The binder covers a patch of strands, loops and short helices on a bacterial nickel-type superoxide dismutase maturation protease. This surface mixes aromatic rings and prolines with charged side chains, and the binder facing it is an antibody Fv.

Target sequence: MLKVTGESLSPLFMQGDYILVIKIPYFLRRLKPGDVVVFRHPAYGVMIKRLERFSEDGEELFVLGSHPESNDSRSFGPVPHHWVTGKVILRISR

Starting design: VH: QVQLQESGPGLVKPSQTLSLTCSFSGFSLSTSGNGVGWIRQPSGKGLEWLAHILFDDKKSYNPSLKSRLTISKDTSKNQVSLKITSVTAADTAVYFCARINVRNMPFESWGQGTLVTVSS VL: DIQMTQSTSSLSASVGDRVTITCRASQSIYGYLNWYQQKPGKAVKLLIYWGKRLASGVPSRFSGSGSGTDYTLTISSLQQEDFATYFCQQTFDQPWTFGQGTKLEIK

Here is the predicted structure of the unmutated complex.
């Protein structure tokens, strides 16, 4: 379970929310647009973003935060699929 | 075309502060997605990451040297500097600076390196 | 810290050979691996990023593979200009660390 920090996923996930992340490989190989994924970026650390789309070969993910100014694929480009370590399946609001 | 060049003192006495400057062209540290890192290589040995600084002034240091390192940038001059305090012979190395492109991660383009010798 | 080990420090080969250079991480690094080429008197060159992607301007005879802790750089048909020292690097966790290098020498 991870605690949401910052506002890059507002208004979908608010600071102080808790999320349940599934890490089972079966589900990580079956991601679809709209899923919320967890990955590690070498420069920015652990990130939680919504999968907007795949590249044509399915090996890269274009990921977005909910805020127009979010640090996401609009600035750092798509991320490779093998960086994904989890998929969000549940939000726990306070 | 991206180019980076290191400049430094060549020779530094033990206990002094080593100051290095990376001058670059072909990219800007005011532009999202760019950074500059420092890497060193002692003679006949491997590469060691020292520090990097990103366009948004985010800094990262190798923990083994963190207390002795200071990285800073001058975006208007296209320069990044690194200071290493209290040098010893173990700090003798070729020092490289390199561009970080967060899209391709990490050290996309390198300078040629500058030798720094710490000698009494 | 994640240690990167290149068990072979030097390797002799002839032009036209297929060459494989290996790199092992002390823990799983999930494809956060880059390969670099270093020649004396020249700037270090990025060859491979994300474990397998070819950097811009790098000849297609270079390829990267591997997962978990074990990664390889392959040169499918060695050329005269490929005699150099090759380093792997992980970017999964800081400090970002390099292997000790594998020097590829002419036989």
């Amino acid at each position: 379970m991870l605690k949401v920090t910052g506002e890059s996923l507002s208004p979908l996930f608010m600071q102080g929310d808790y999320i349940l992340v599934i890490k089972i490989p079966y589900f990580l190989r079956r991601l679809k647009p709209g899923d919320v994924v967890v990955f590690r970026h070498p420069a920015y650390g652990v990130m939680i973003k919504r999968l907007e789309r795949f590249s044509e070969d399915g090996e890269e993910l274009f990921v977005l935060g909910s805020h127009p100014e979010s640090n996401d694929s609009r600035s750092f480009g798509p991320v490779p699929h093998h960086w994904v370590t989890g998929k969000v399946i549940l939000r726990i609001s306070r | 075309q991206v180019q980076l060049q290191e400049s430094g003192p060549g020779l530094v006495k033990p206990s002094q502060t080593l100051s290095l400057t990376c001058s670059f062209s072909g990219f800007s540290l005011s532009t999202s997605g760019n950074g500059v890192g420092w890497i060193r290589q002692p003679s006949g040995k491997g590469l060691e990451w020292l520090a990097h600084i990103l366009f948004d002034d985010k800094k990262s240091y190798n923990p083994s040297l963190k207390s002795r390192l200071t990285i800073s940038k001058d975006t208007s001059k296209n320069q990044v500097s690194l200071k290493i305090t209290s040098v010893t012979a173990a700090d003798t190395a070729v020092y490289f600076c390199a561009r970080i492109n967060v899209r391709n991660m990490p050290f996309e383009s390198w300078g040629q390196g500058t030798l720094v010798t710490v000698s009494s | 810290d994640i240690q990167m080990t290149q068990s072979t420090s030097s390797l002799s080969a002839s032009v036209g050979d297929r060459v494989t250079i290996t790199c092992r991480a002390s823990q799983s690094i999930y494809g956060y691996l880059n390969w670099y080429q270093q020649k004396p008197g020249k700037a270090v060159k990025l060859l491979i990023y994300w474990g397998k992607r070819l950097a811009s301007g790098v000849p297609s005879r270079f390829s990267g593979s591997g997962s978990g802790t074990d990664y390889t750089l392959t040169i499918s048909s060695l050329q005269q200009e490929d005699f150099a020292t090759y380093f792997c690097q992980q970017t999964f966790d800081q400090p970002w660390t390099f292997g000790q290098g594998t020097k590829l020498e002419i036989k």

Every structure here is a prediction, and every binding outcome is inferred from those structures, with nothing measured. Binder residues are marked HC (heavy chain) or LC (light chain), and unmarked residues belong to the target. Numbering is sequential along each chain and follows no antibody scheme. Each candidate is built on the current lead, initially the starting design, and compared with it.

True or false: LC Y30N strengthens predicted binding to the target.

Result: True, predicted binding improves. In CDR-L1, LC Tyr30 only grazes the target's His82 and Trp83, whereas asparagine hydrogen-bonds to the His82 backbone. A short amide seems to suit this spot better than a large, loosely engaged ring. The change is kept.

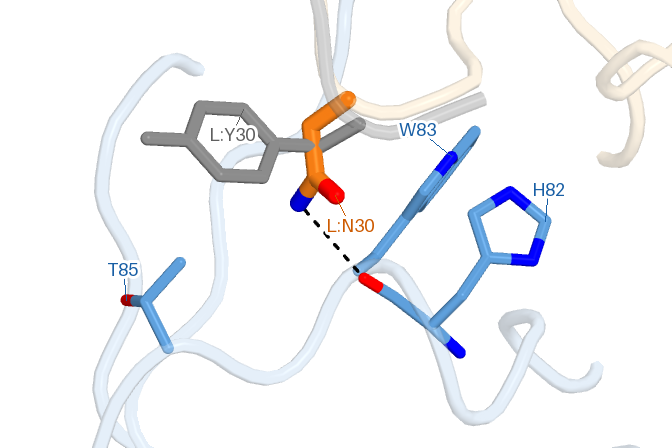
LC Y30N beside His82, Trp83 and Thr85, with the old side chain gray, the new one orange and target residues blue. Dashes in these pictures mark polar contacts in a single prediction; a bond that most other predictions lack is treated as absent in the text.

Does the HC F55Q + HC K58Y variant hold on to the target more tightly in the model?

Result: Seemingly not; its predicted grip loosens greatly. In the lead's CDR-H2, HC Phe55 rests against Ser75 and HC Lys58 against Tyr44. The candidate has no reliable placement on the target, so its contacts cannot be read, and neither change can be blamed alone. Both are dropped.

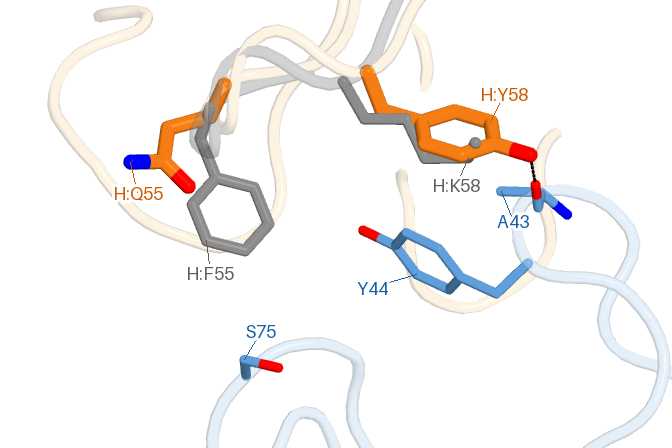
HC F55Q + HC K58Y with target Ala43, Tyr44 and Ser75.

Determine whether computed binding rises after HC P106A.

Result: Yes, it rises in the model. Neither proline nor alanine at this CDR-H3 position keeps steady contact with the target. Elsewhere, new packing includes HC Val102 against Tyr44 and LC Trp50 against Val79, while HC Met105 loses His41. Removing proline's backbone constraint may let the loop settle differently. This candidate becomes the current lead.

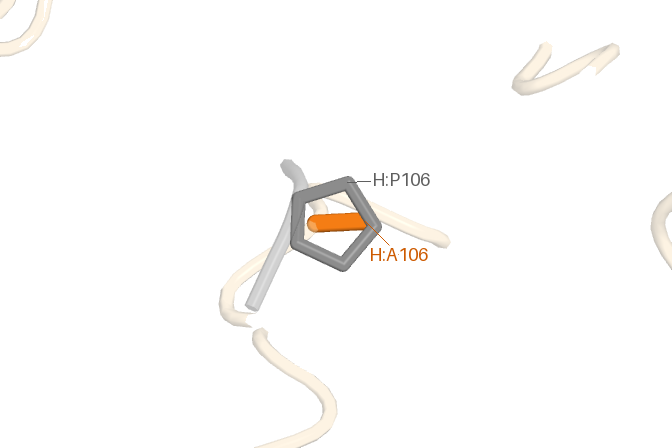
HC P106A, with no target residue near enough to draw.

Does the LC F92D variant show enhanced predicted affinity over the current lead?

Result: No, predicted affinity is sharply diminished. LC Phe92, in CDR-L3, lies against Arg40 and hydrogen-bonds to it through the binder's backbone. Aspartate bonds instead to His82 and Trp83, and the binder shifts, gaining some heavy-chain contacts but losing others, including the bond from HC Asp56 to Tyr44. The ring probably helps hold the binder in register, so phenylalanine stays.

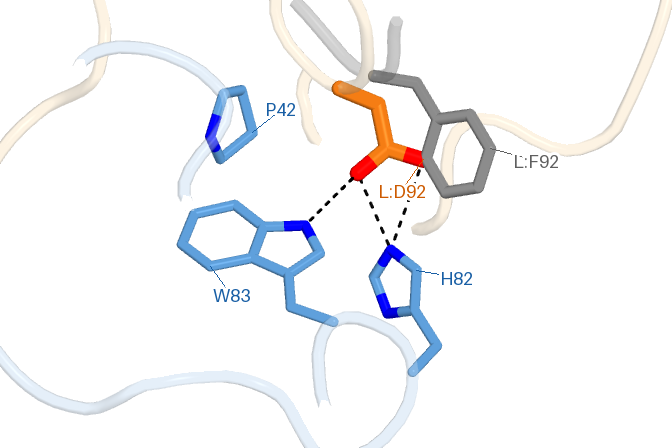
LC F92D with target Pro42, His82 and Trp83, the old binder overlaid on the new pose.

Classify the effect of HC R103G on modelled binding as increased, decreased, or unchanged.

Result: Essentially unchanged in the model. HC Arg103, in CDR-H3, forms a salt bridge with Glu60 and leans on Pro78. Glycine gives up both but retains the backbone-to-backbone hydrogen bond with Phe76, suggesting that the side chain adds little overall. The lead keeps arginine.

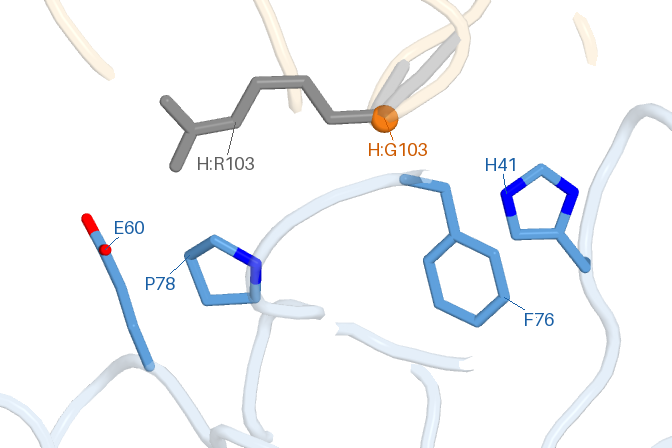
HC R103G with target His41, Glu60, Phe76 and Pro78.

True or false: LC G31A is expected to strengthen binding.

Result: False; expected binding is essentially unchanged. The backbone hydrogen bond from LC Gly31, in CDR-L1, to His82 gives way to alanine packing against that histidine. Other contacts are traded too, with LC Trp50 gaining His82 and losing Val79. The gains and losses may cancel, and the change is not kept.

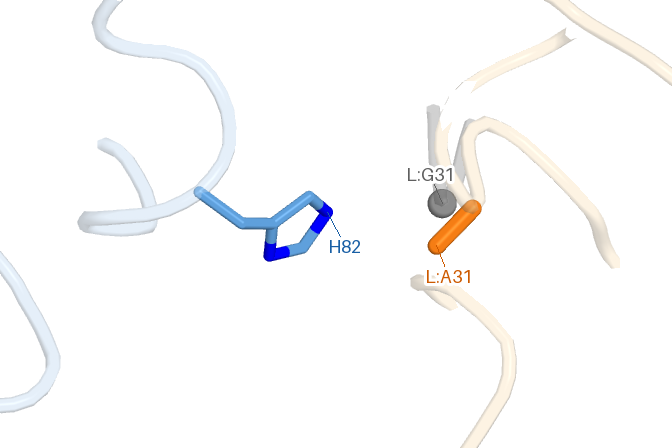
LC G31A next to target His82.

Does the LC T91N + LC W96F variant hold the target more tightly in the model?

Result: Seemingly yes, its predicted grip tightens. Both CDR-L3 positions touch Pro42 before and after. HC Met105 regains His41, while HC Gly33 loses a backbone bond with Ser75 and LC Trp50 loses Val79. A better fit around the proline is plausible, but the contacts do not establish it, and neither change can take sole credit. Both are carried forward.

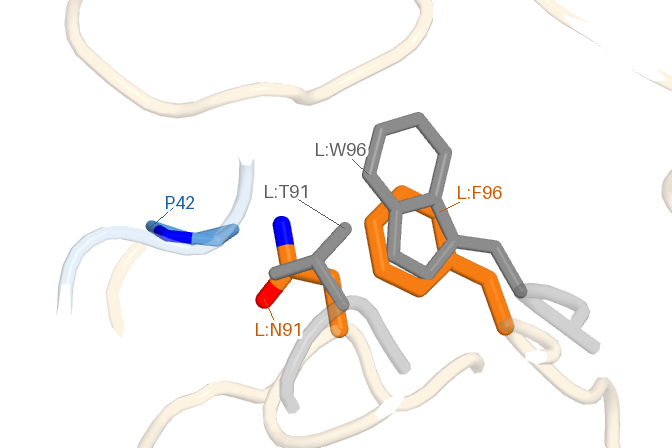
LC T91N + LC W96F around target Pro42.

Determine whether predicted binding rises after HC F55S + LC N91W.

Result: No, it is predicted to fall steeply. In the current lead, HC Phe55 only brushes Tyr44 and Ser75, and LC Asn91 sits against Pro42. No trustworthy complex emerges for the candidate. Tryptophan might crowd the proline, though this is also another poor result involving the loss of HC Phe55. The lead stands.

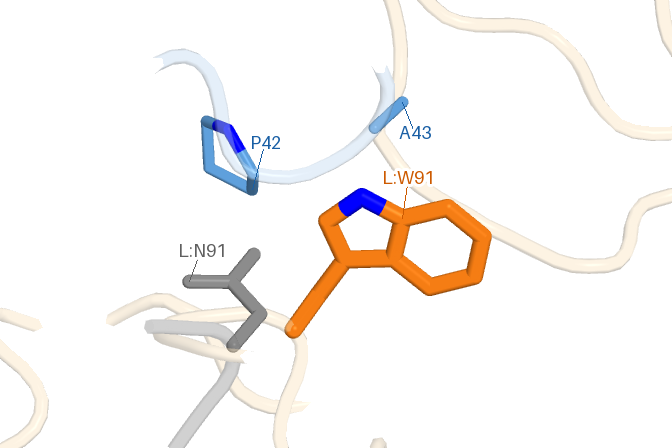
LC N91W with target Pro42 and Ala43.

Does LC D93S give enhanced computed affinity over the current lead?

Result: No, computed affinity is comparable. LC Asp93, in CDR-L3, forms a salt bridge with Arg40, which serine hardly reaches. The ion pair may do little more than repay the cost of stripping water from its charges. Aspartate stays.

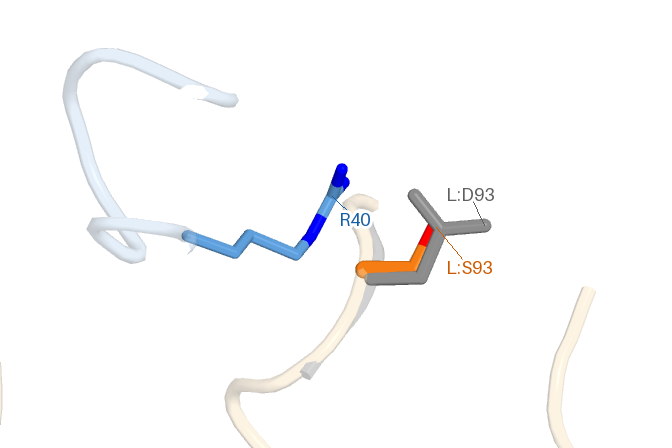
LC D93S beside target Arg40.

Classify the predicted effect of LC W50K on binding as increased, decreased, or unchanged.

Result: Greatly decreased, by prediction. LC Trp50, in CDR-L2, spreads its rings across Glu60, Pro80 and Trp83, and the lysine variant cannot be placed with confidence. A thin, charged chain probably cannot replace that broad surface, even with a glutamate nearby. The change is rejected.

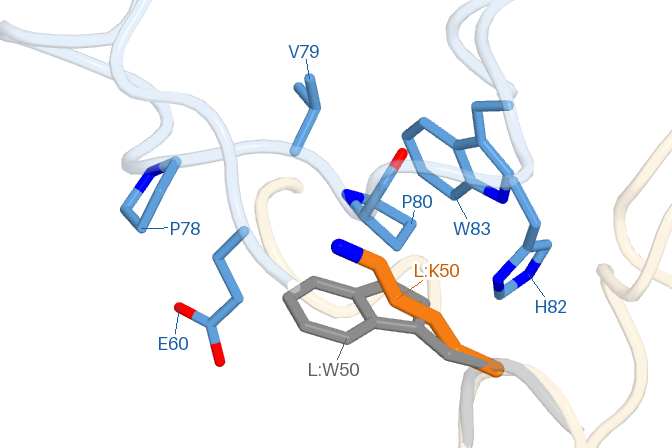
LC W50K overlaid on the earlier pose, with target residues including Glu60, Pro80 and Trp83.

True or false: LC R53K strengthens modelled binding.

Result: False; modelled binding is about the same. LC Arg53, in CDR-L2, both packs against Glu60 and pairs with its charge. Lysine loses the packing but preserves the salt bridge, so either positive side chain appears adequate. The lead retains arginine.

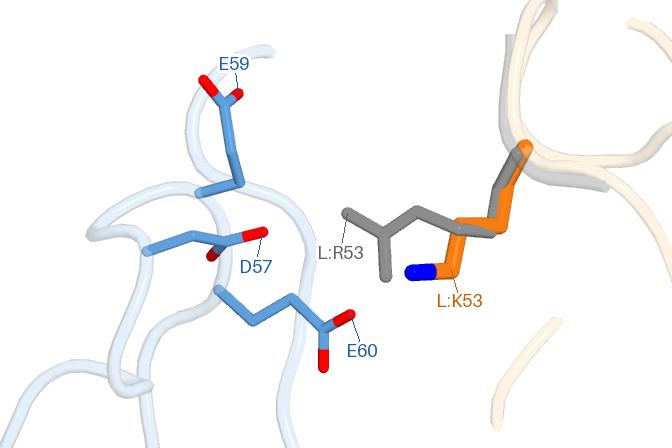
LC R53K with target Asp57, Glu59 and Glu60.

Is the HC V102S variant predicted to hold the target more tightly?

Result: Seemingly not; its predicted grip stays similar. HC Val102, in CDR-H3, nestles against Tyr44 and Phe76. Serine loses that packing but keeps the backbone hydrogen bond to His41, and LC Gln94 gains a bond to the Pro42 backbone, which may compensate. Valine remains.

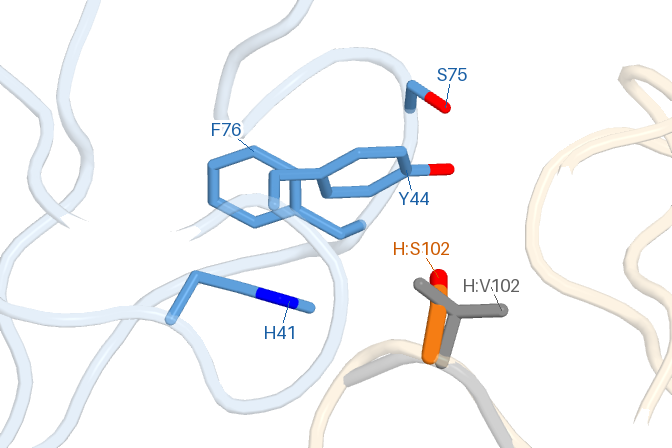
HC V102S with target His41, Tyr44, Ser75 and Phe76.

Determine whether expected binding rises after LC A55Q.

Result: No, it stays flat in the model. Neither alanine nor glutamine makes lasting contact with the target from this CDR-L2 position, which likely explains the indifference. The lead is unchanged.

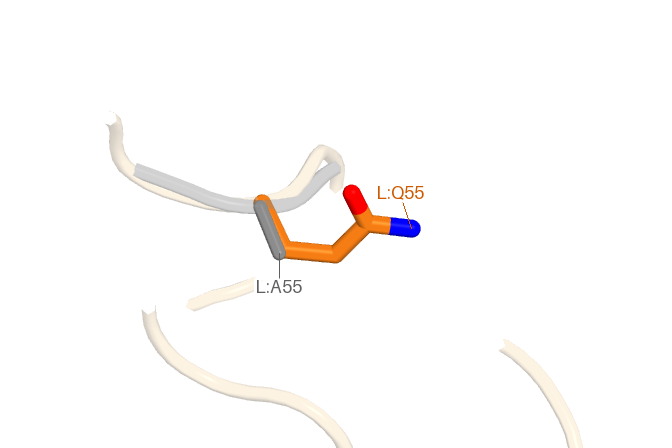
LC A55Q, with no target residue close enough to show.

Does the HC D56Y + HC R103D variant show enhanced predicted affinity over the current lead?

Result: No, predicted affinity is much diminished. HC Asp56, in CDR-H2, hydrogen-bonds to Tyr44 and packs against it, while HC Arg103 now only skims the target, including Glu60. The candidate yields no dependable pose. Tyrosine could disrupt the Tyr44 contact, or the new aspartate could repel Glu60, a problem glycine would not have posed. These effects cannot be separated, and both changes are dropped.

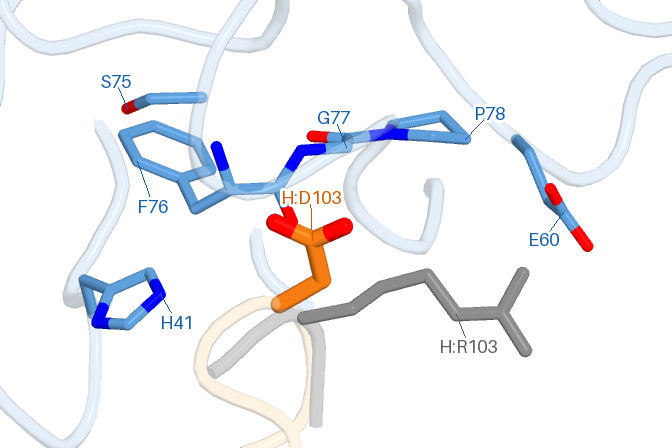
HC R103D overlaid on the earlier pose, with target residues including His41, Glu60, Phe76 and Pro78.

Classify the effect of LC W50R on computed binding as increased, decreased, or unchanged.

Result: Strongly decreased in the model. Arginine forms a salt bridge with Glu60 and still touches Pro80, but lacks tryptophan's packing against Trp83. LC Arg53 loses its own bridge to Glu60, LC Gly31 its bond to His82, and HC Met105 its contact with His41. As with lysine, charge seems a poor substitute for aromatic surface. Tryptophan stays.

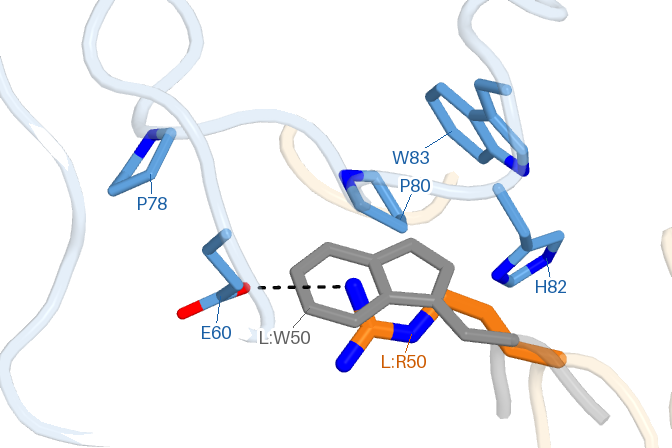
LC W50R with target Glu60, Pro78, Pro80, His82 and Trp83.

True or false: HC L54E strengthens predicted binding.

Result: False; predicted binding gets far weaker. HC Leu54, in CDR-H2, lies against Tyr44, and the glutamate variant has no convincing bound arrangement. Replacing a nonpolar contact with a charge that prefers water is a likely cause. Leucine is retained.

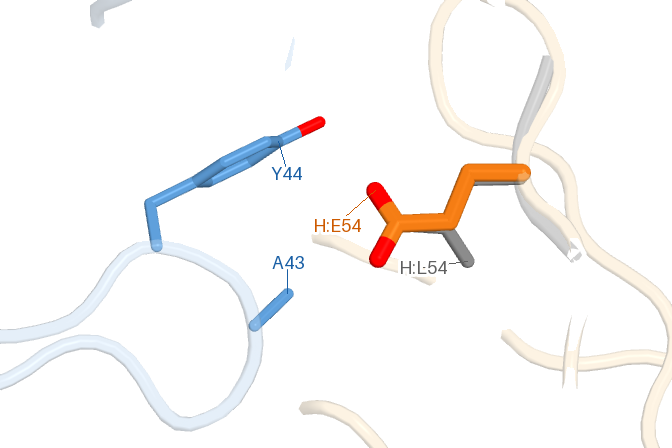
HC L54E overlaid on the earlier pose, with target Ala43 and Tyr44.

The best design in the series carries LC Y30N + HC P106A + LC T91N + LC W96F. It is predicted to bind far better than the start, and its interface is modelled with confidence.

Final design: VH: QVQLQESGPGLVKPSQTLSLTCSFSGFSLSTSGNGVGWIRQPSGKGLEWLAHILFDDKKSYNPSLKSRLTISKDTSKNQVSLKITSVTAADTAVYFCARINVRNMAFESWGQGTLVTVSS VL: DIQMTQSTSSLSASVGDRVTITCRASQSINGYLNWYQQKPGKAVKLLIYWGKRLASGVPSRFSGSGSGTDYTLTISSLQQEDFATYFCQQNFDQPFTFGQGTKLEIK

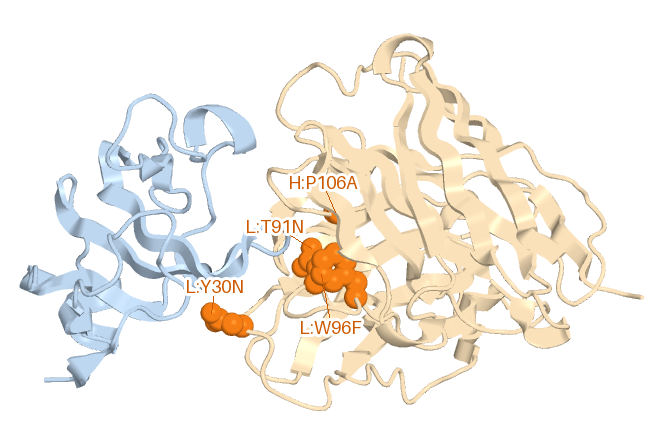
The final complex, with the target pale blue, the binder pale orange and side chains that differ from the start as orange spheres.

For this target, the predictions favor aromatic and nonpolar packing: tryptophan at LC 50 against Glu60, Pro80 and Trp83, phenylalanine at LC 92 against Arg40, and leucine at HC 54 against Tyr44. LC Tyr32 and HC Met105 also cover the region around Pro42, and LC Lys52 pairs with Glu59, though no candidate tests them.

Around that core, the predictions favor a short hydrogen-bonding side chain at LC 30 for the His82 backbone, LC Asn91 together with LC Phe96 against Pro42, and alanine over proline at HC 106. Taken singly, the salt bridges from LC Asp93 and HC Arg103 appear dispensable, and LC 31, LC 53, LC 55 and HC 102 tolerate the replacements tried.

The predictions argue against putting charged side chains in place of the packing residues at LC 50, LC 92 or HC 54, even where new polar contacts form. They also disfavor the paired changes that disturb HC Phe55, HC Asp56 or HC Lys58 near Tyr44, although the share of each position remains unresolved.